The awkward thing about this site is that greasy and charged surfaces sit side by side. The target is a flagellar FliJ family protein from Massilia. Where the binder docks, it shows two helices and the loop between them. Around that loop lies an oily patch (the target's W55, F65, V67, F70, I74 and L77), with acids such as D68, D88 and E89 close by and basic R41 and R85 among them. A binder has to bury the oily part without stranding charges or polar groups.

The starting design is a two-helix minibinder, very rich in arginine. Its F34, L72, F75, A79 and L83 cover the oily patch, Q38 and N42 reach the target's D68, and R20 sits by R85 and E89. Structures and outcomes alike were inferred by a structure prediction model from its own view of the interface; nothing here was measured.

Target sequence: MSKRFRYALQPVLLSRTWALDALKLELGERNASLGELQEQRAALGQESAAVNQAWQRQAEVPGNFNVDGFATVIAYLGQLAELARRKDEEIALAAQERDALIDRIVAEQRGVEAVEEHRDKMFAEFRKEENSAQFKAADDHWSTLHVRDHEHGADKHEQQF

Starting design, the first baseline: SRRSRRRRRRRRRRRRRRSRRSFKAFMAAARKTFGKFQARINELIAQIKEAKASGGSKEELERLERKLERALAKFRAAANFYLSPIEREIERAQ

Predicted starting complex, target first:
């Protein structure tokens, strides 16, 4: 159709687009890792609730009361509380890092969009110059046919226009 | 502002640090308390075994068994008192 448009900054656009795609893949990995941490935290809460319920059922039955077992239950629940606290710290850190990555992605996306806008402007200028050159070539051809008489001003040239 | 957010962050960090120290002290008190209950109840069980083995009177056995029942009731009440804050600590972290 028209001449080929060559964008001088195409390698920059490609490089930035690849970098953006890599960041988006990393975001997916961080979201998956965060989901795993959240599942582990939920499992700690579920284990704690199950142990507490089992103890309360046992405490309701006179004569089936295990004092030695309760000291172990208390220690275990304390360990679960500490593990839950550590897991929440891990989750908070992972969420902060994921949010920082989102900010980088937004900034890179804006950078890609700026280069794309520049490319669109260059393409529009290329098309405008191509259209103008085609019109000028047609106009010069028409003018040559009408101005270029075979003899001074006397010519079949003007007849057919 | 940035200064206001830093001040709020510092207060939050101090409260969390104090709460963690308080929970550690609470767990230490719980372990100590239930260690004492464990020792007392096991002692009463041993006394009941000894009284039965040595032909202790019915009245002595009944007295020891009432002491054991009271000790178990106190242990049960203390267990309920300590379990609720532990569960709150686990849930609070969510």
């Amino acid at each position: 159709m028209s001449k080929r448009f060559r964008y001088a900054l195409q390698p920059v656009l490609l490089s930035r687009t690849w970098a953006l795609d890599a960041l988006k893949l990393e975001l997916g990995e961080r979201n998956a890792s965060l989901g795993e941490l959240q599942e582990q935290r939920a499992a700690l809460g579920q284990e704690s609730a199950a142990v507490n319920q089992a103890w309360q059922r046992q405490a309701e039955v006179p004569g089936n009361f295990n004092v030695d077992g309760f000291a172990t239950v208390i220690a275990y629940l304390g360990q679960l509380a500490e593990l839950a606290r550590r897991k929440d710290e891990e989750i908070a850190l992972a969420a902060q890092e994921r949010d920082a990555l989102i900010d980088r992605i937004v900034a890179e996306q804006r950078g890609v969009e700026a280069v794309e806008e520049h490319r669109d402007k260059m393409f529009a200028e290329f098309r405008k110059e191509e259209n103008s050159a085609q019109f000028k070539a047609a106009d010069d051809h028409w003018s040559t046919l009408h101005v270029r008489d075979h003899e001074h001003g006397a010519d079949k040239h003007e007849q057919q226009f | 502002s940035r200064r206001s957010r830093r001040r709020r962050r510092r207060r939050r960090r101090r409260r969390r640090r104090r709460s963690r120290r308080s929970f550690k002290a609470f767990m230490a008190a719980a372990r100590k308390t239930f260690g004492k209950f464990q020792a007392r109840i096991n002692e009463l069980i041993a006394q009941i075994k000894e009284a039965k083995a040595s032909g202790g009177s019915k009245e002595e056995l009944e007295r020891l068994e009432r002491k054991l029942e009271r000790a178990l009731a106190k242990f049960r009440a203390a267990a309920n008192f300590y379990l609720s804050p532990i569960e709150r600590e686990i849930e609070r972290a969510q």

Candidate 1: R20E and R76D

This candidate changed R20 on the binder's first helix to glutamate and R76 on its second to aspartate. The pair is predicted to be harmful, so the baseline stayed. R20 had paired with the target's E89, though it also sat close to the like-charged R85. R76 had lain on F65 and hydrogen-bonded to the backbone of A59. The model gave no trustworthy placement for either acid. A likely factor is that E20 would face E89 with the same charge, but the two changes can't be separated.

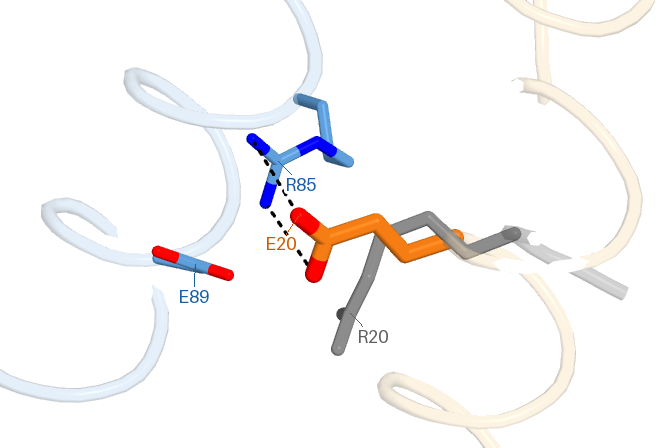
Close-up of R20E, with the binder's old side chain in gray, the new one in orange, and the target's R85 and E89 in blue. In every panel, a dashed line is a polar contact in that particular model; only those that persist from model to model count as bonds in the text.

Candidate 2: Q38M and N42F

Here two polar residues on helix 1 became oily ones: Q38 to methionine and N42 to phenylalanine. Together they are predicted to be harmful, and the baseline was kept. Both original side chains hydrogen-bonded to the target's D68, and Q38 also rested on V67. Neither replacement could be placed reliably. Methionine and phenylalanine can't hydrogen-bond to an acid as glutamine and asparagine can, which probably hurt.

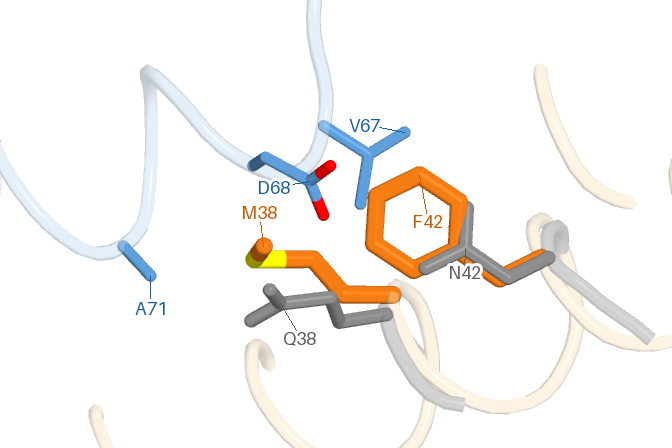
Close-up of Q38M and N42F, laid onto the earlier design's pose, with the target's V67, D68 and A71.

Candidate 3: Q38L and A93F

Q38 changed again, this time to leucine, alongside A93F in the binder's C-terminal tail. The expected effect is harmful, and nothing was carried forward. A93 had no lasting contact with the target, while Q38 had its bond to D68 and its packing on V67. The new pose was too uncertain to read. Leucine, like methionine, can't replace the bond to D68, but F93 may share the blame.

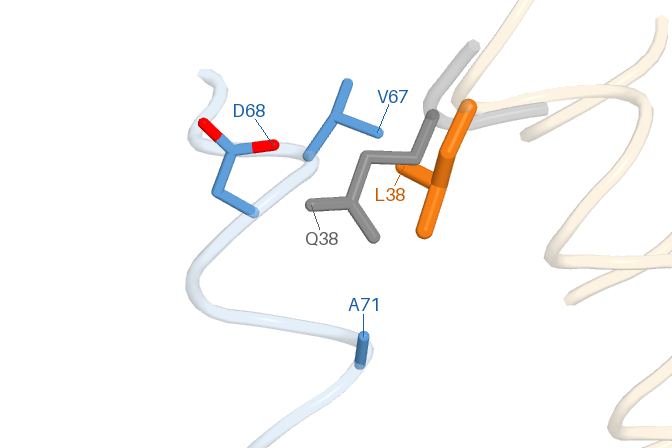
Close-up of Q38L, laid onto the earlier design's pose, with the target's V67, D68 and A71.

Candidate 4: R9Y and E87Q

R9, near the start of helix 1, became tyrosine, and E87 on helix 2 became glutamine. This combination is predicted to be helpful, and it became the new baseline. Position 9 had no steady target contact before or after. E87 had only grazed the target's A49 and N52, whereas Q87 packed against S48 and hydrogen-bonded to it. The neutral amide seems to suit this polar spot, though R9Y was never tested apart from it.

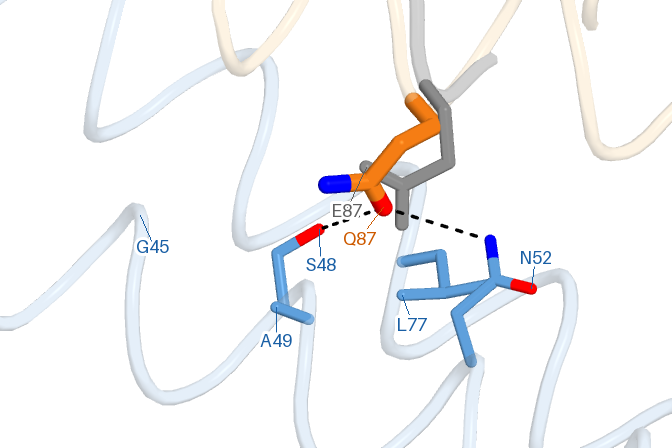
Close-up of E87Q, with the target's G45, S48, A49, N52 and L77.

Candidate 5: L83Q and I86F

Two oily positions on helix 2 changed: L83 to glutamine and I86 to phenylalanine. The prediction is harmful, so the baseline held. L83 had been packed against the target's W55 and F70, and I86 against L77. The model was unsure where either new side chain would go. Glutamine is a polar group offered to two aromatic rings, a plausible part of the loss; what the bulkier F86 did remains unclear.

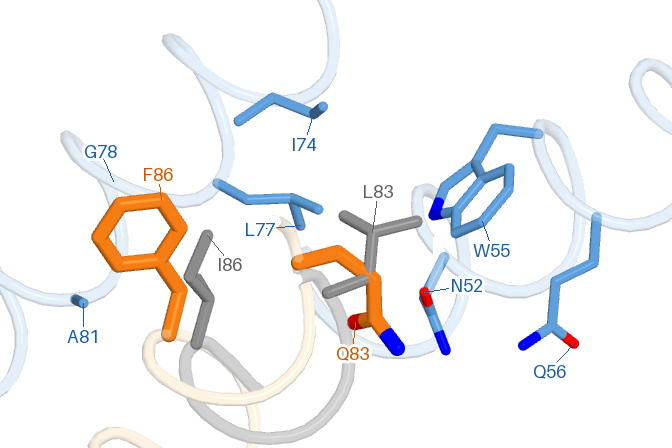
Close-up of L83Q and I86F, with the target's N52, W55, Q56, I74, L77, G78 and A81.

Candidate 6: R16K and L83K

This candidate put lysine at two places, R16 on helix 1 and L83 on helix 2. It is predicted to be strongly harmful and was dropped. R16 had no steady partner on the target, and lysine keeps its charge. L83 is the one that had been buried on W55 and F70. With no dependable pose to inspect, the best guess is that a charged side chain fits poorly against those rings.

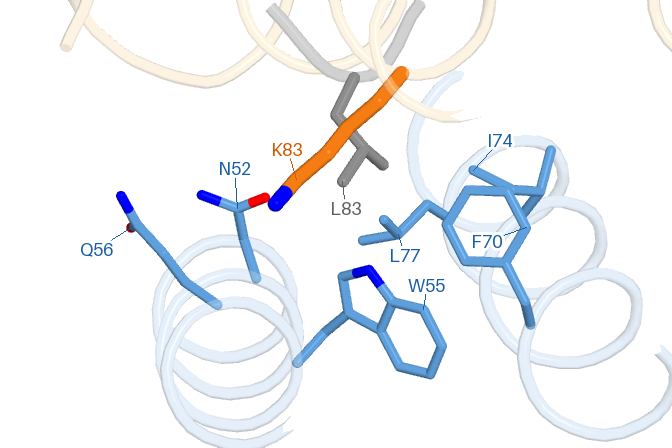
Close-up of L83K, with the target's N52, W55, Q56, F70, I74 and L77.

Candidate 7: I41V, F75L and I86L

Three oily residues were swapped for other oily ones: I41 to valine on helix 1, then F75 and I86 to leucine on helix 2. Mild as that looks, the set is predicted to be strongly harmful, and the baseline was unchanged. I41 had packed on the target's V67, F75 on F65, V67 and F70, and I86 on L77. None of the three could be placed with confidence afterwards. Losing the aromatic ring at 75 may matter, but the trio can't be untangled.

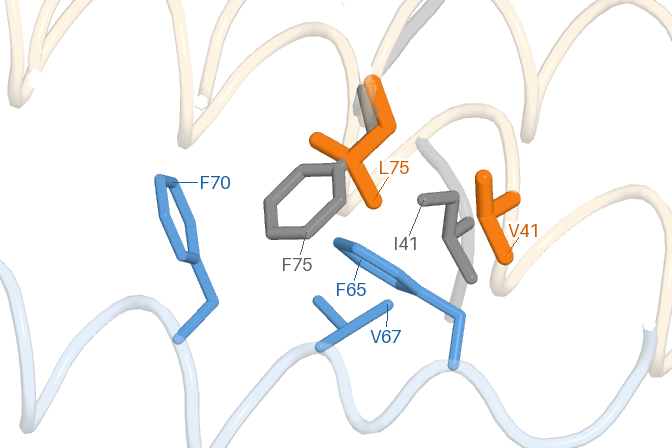
Close-up of F75L and I41V, with the target's F65, V67 and F70.

Candidate 8: F34I and R76K

F34 on helix 1 became isoleucine, and R76 on helix 2 became lysine. The two together are predicted to be helpful and were carried forward as the baseline. F34 had covered the target's F70 and I74; I34 covered F70 and A71. R76 had been lying on F65, and K76 kept that contact while also packing on A59 and hydrogen-bonding to its backbone. Both swaps preserve character, oily for oily and positive for positive. Nearby, M27 gained contact with G78 and I86 with I74.

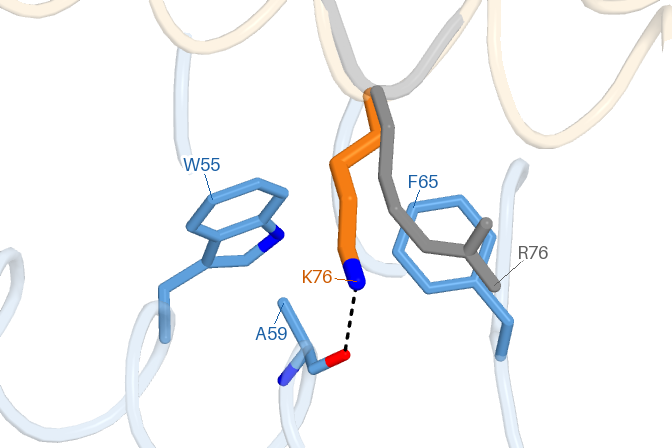
Close-up of R76K, with the target's W55, A59 and F65.

Candidate 9: R5K, L83G and I90W

R5 became lysine, L83 glycine and I90 tryptophan. As a group they are expected to be strongly harmful, and the baseline stayed put. R5 had a salt bridge to the target's D103, which lysine could in principle keep. L83 had covered W55 and F70. I90 had packed on S48, L80 and A81, with its backbone bonded to R41. The new arrangement couldn't be resolved. Glycine has no side chain to cover the rings, which is one probable cause among three changes.

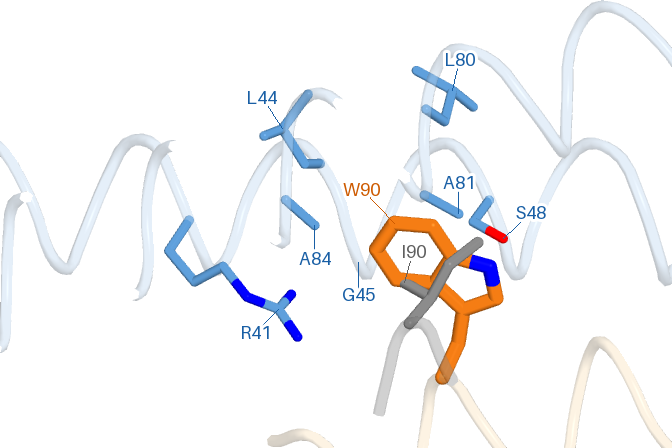
Close-up of I90W, with the target's R41, L44, G45, S48, L80, A81 and A84.

Candidate 10: I34Q and F75M

The new I34 was turned into glutamine and F75 into methionine. The pair is predicted to be strongly harmful; the baseline didn't move. I34 had sat on the target's F70 and A71, and F75 on F65, V67 and F70, so both changes landed on the same oily patch. No reliable pose came back. A polar amide facing F70 is a reasonable suspect, with the lost ring at 75 as another.

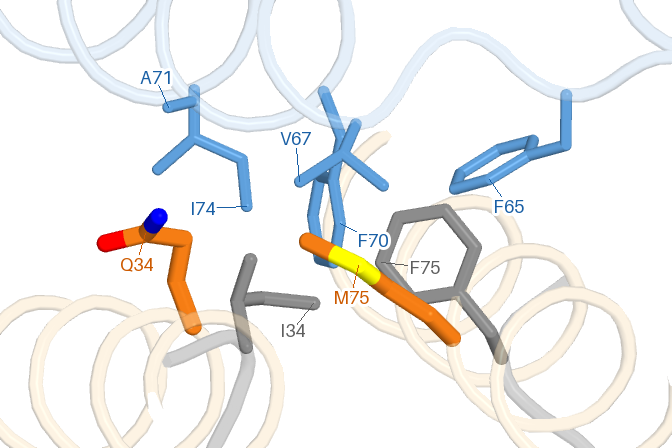
Close-up of F75M and I34Q, with the target's F65, V67, F70, A71 and I74.

Candidate 11: F75Y and Q94S

F75 was changed to tyrosine, which keeps the ring and adds a hydroxyl, and Q94 in the tail to serine. The prediction is harmful, and the baseline survived. Y75 held all of F75's contacts with F65, V67 and F70 and even gained a hydrogen bond to the backbone of V67. S94, however, lost Q94's packing on the target's R41. M27, I34 and I86 each lost a contact too. Position 75 alone doesn't explain the result; the smaller S94 may contribute.

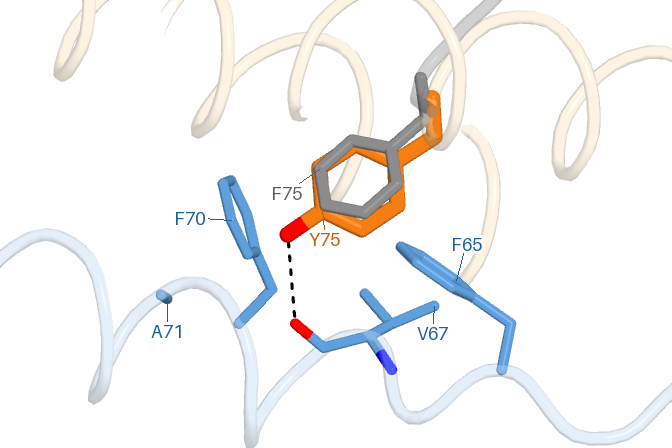
Close-up of F75Y, with the target's F65, V67, F70 and A71.

Candidate 12: L83F and Q94D

L83 became phenylalanine and Q94 aspartate. This one is also predicted to be harmful and was not kept. F83 stayed on the target's W55 but left F70 for V73, I74 and L77. D94 gave up R41 and packed near D88, while K76 lost its packing on A59. Placing an acid beside the target's own acid is the clearest drawback, though the shifted ring at 83 could matter as well.

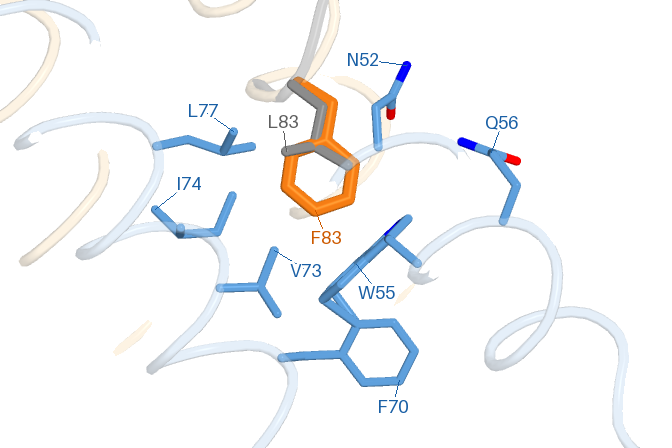
Close-up of L83F, with the target's N52, W55, Q56, F70, V73, I74 and L77.

Candidate 13: R20E and I86V

R20 was again changed to glutamate, now with I86V on helix 2. The outcome is predicted to be harmful, so the baseline remained. E20 still packed on the target's R85 but now lay close to E82, another acid. V86 kept I86's contacts with I74 and L77, and M27 lost G78. Trading one like-charge neighbor for another is a possible reason; valine's smaller size is a second.

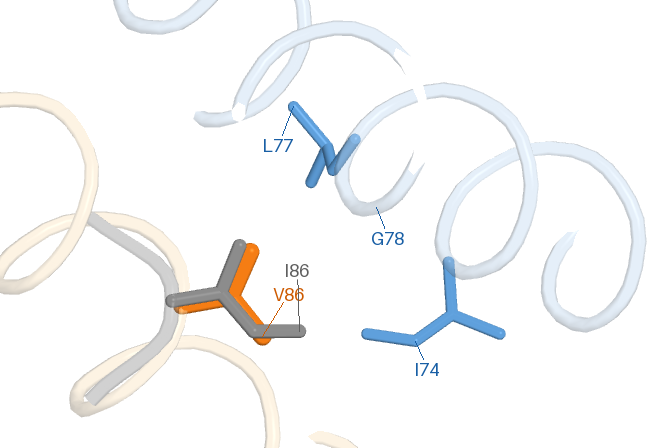
Close-up of I86V, with the target's I74, L77 and G78.

Candidate 14: R31K and F75M

R31 on helix 1 became lysine, and methionine was tried again at F75. The combination is predicted to be harmful and went no further. R31 had packed on the target's A75, and K31 had no steady contact. M75 still touched F65 and V67 but lost F70, while L83 picked up I74. Methionine has no ring to set against F70, which fits the loss without proving it.

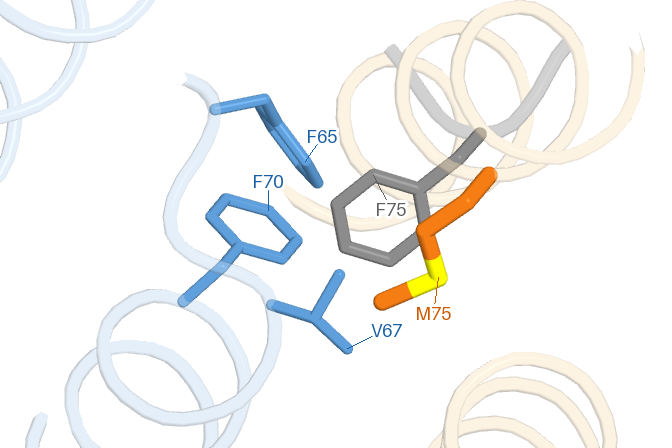
Close-up of F75M, with the target's F65, V67 and F70.

Candidate 15: R16H and L72M

R16 on helix 1 became histidine and L72 on helix 2 methionine. The pair is predicted to be harmless, with no real difference either way, and the baseline was left as it was. R16 had only brushed the target's A92, and H16 found nothing steady. M72 packed more firmly on F65 and V67 than L72 had, but K76 lost A59. Swapping one oily side chain for another at the patch's edge seems tolerable.

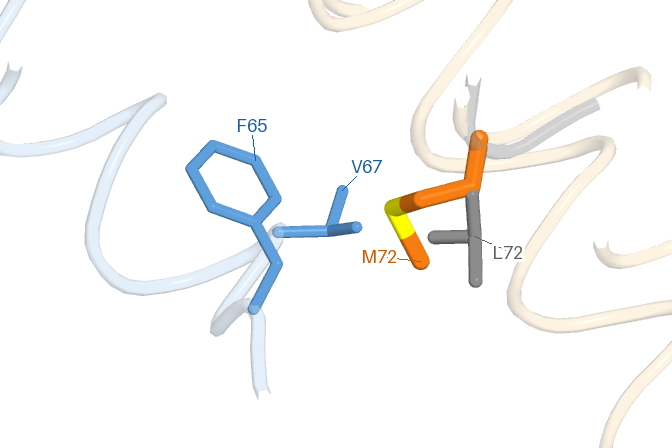
Close-up of L72M, with the target's F65 and V67.

Candidate 16: R20A, E62A and N80R

R20 became alanine on helix 1, while on helix 2 E62 became alanine and N80 arginine. Together they are predicted to be strongly helpful, and they set the new baseline. A20 still packed on the target's R85, now without a like charge beside it. E62 touched nothing before or after. N80 had only skimmed W55, whereas R80 packed on A59 and hydrogen-bonded to its backbone. K76 moved its own hydrogen bonds to the backbones of V61 and G63. Relief at R85 is a likely contributor, but the credit is shared.

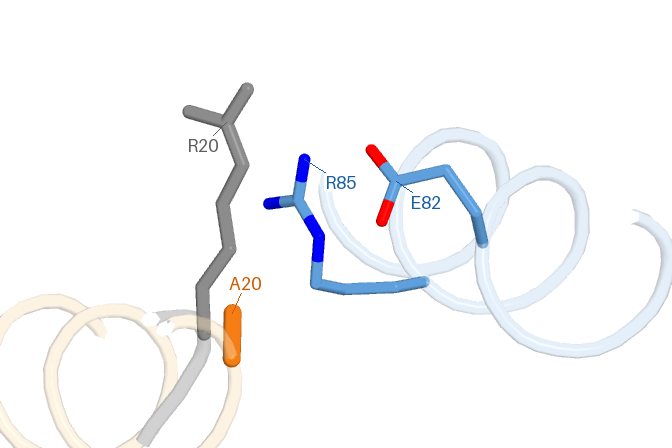
Close-up of R20A, with the target's E82 and R85.

Candidate 17: R80M, I90D and Q94W

The new R80 became methionine, I90 aspartate and Q94 tryptophan. The trio is predicted to be harmful, and the baseline was retained. M80 kept packing on the target's A59 but lost the bond to its backbone. D90 bonded to S48 but gave up L80, A81 and A84. W94 left R41 for G45 and Q46, and Q87 lost its hydrogen bonds to S48 and A49. An acid replacing an oily side chain over L80 is a plausible weakness.

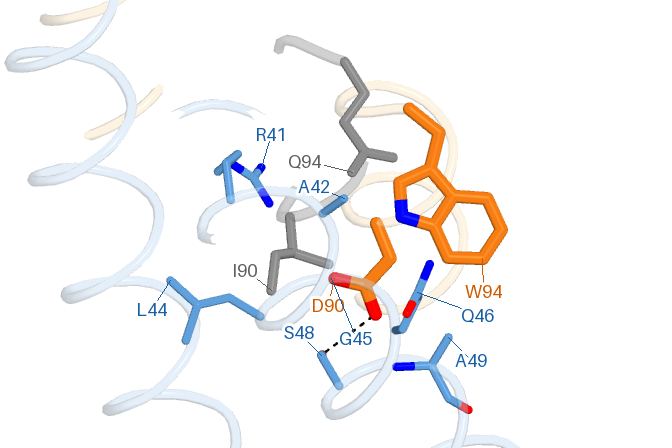
Close-up of I90D and Q94W, with the target's R41, A42, L44, G45, Q46, S48 and A49.

Candidate 18: A20D, R80N and L83Y

A20 became aspartate, R80 went back to asparagine, and L83 became tyrosine. The set is predicted to be strongly harmful, leaving the baseline in place. D20 did form a salt bridge with the target's R85. Against that, N80 lost its hold on A59, and Y83 lost W55 and F70 while contacting N52, I74 and L77. I34 also came off F70. Uncovering those aromatic rings probably cost more than the new salt bridge gave.

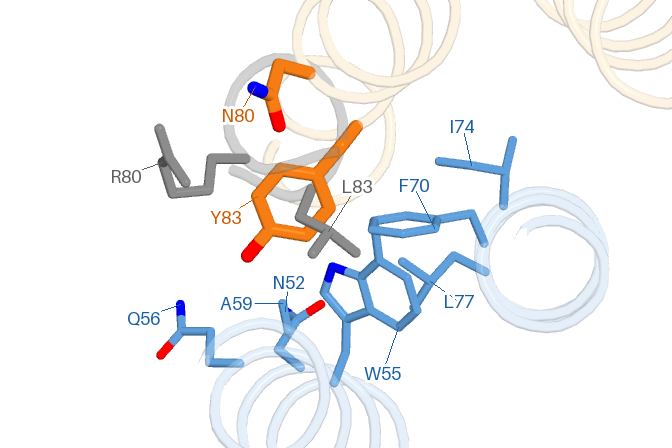
Close-up of L83Y and R80N, with the target's N52, W55, Q56, A59, F70, I74 and L77.

Where it ended up

The best design overall was the baseline set by candidate 16, predicted to be far better than the start. It carries R9Y, R20A, F34I, E62A, R76K, N80R and E87Q. In its final pose, Y9 also packs on the target's A92 and Q96.

Final design: SRRSRRRRYRRRRRRRRRSARSFKAFMAAARKTIGKFQARINELIAQIKEAKASGGSKEELARLERKLERALAKFKAAARFYLSPIQREIERAQ

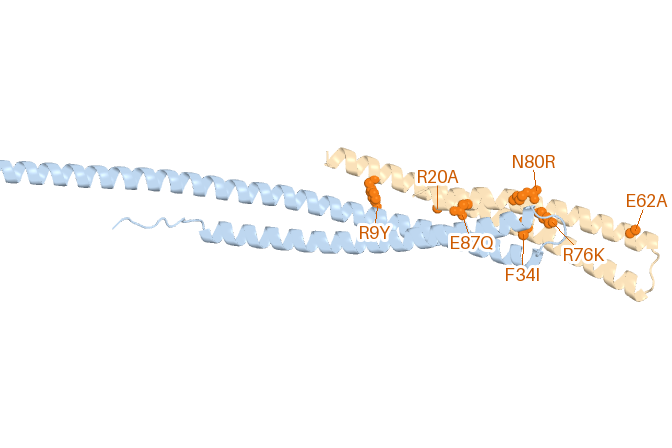
The whole final complex, with the target in pale blue, the binder in pale orange, and the side chains that differ from the start as orange spheres.

What this target wants from a binder

The predictions favor an oily core on helix 2. Position 83 should probably stay leucine, over W55 and F70: glutamine, lysine, glycine, phenylalanine and tyrosine all came in losing combinations. Phenylalanine looks best at 75, since leucine, methionine and tyrosine fared no better, though always with other changes. Isoleucine at 86 and 90 is the safe choice on similar evidence. Position 34 took isoleucine in a winning pair, and glutamine there was in a losing one.

Around that core, polar side chains need a definite partner. Glutamine at 38 is favored for its bond to the target's D68, and asparagine at 42 may be as well. Glutamine at 87 suits S48 and A49. Long positive side chains at 76 and 80 suit the loop region, where they reach backbone groups of A59, V61 and G63. At 94, glutamine against R41 outlasted serine, aspartate and tryptophan.

Near R85, small and neutral alanine at 20 was part of the strongest gain, while acids there appeared only in losing sets, even when one formed a salt bridge. The things to avoid are charged or polar groups over W55 and F70, and acids beside the target's own acids. Because nearly every verdict covers several changes at once, these are leanings to test one at a time, and actual binding remains unknown.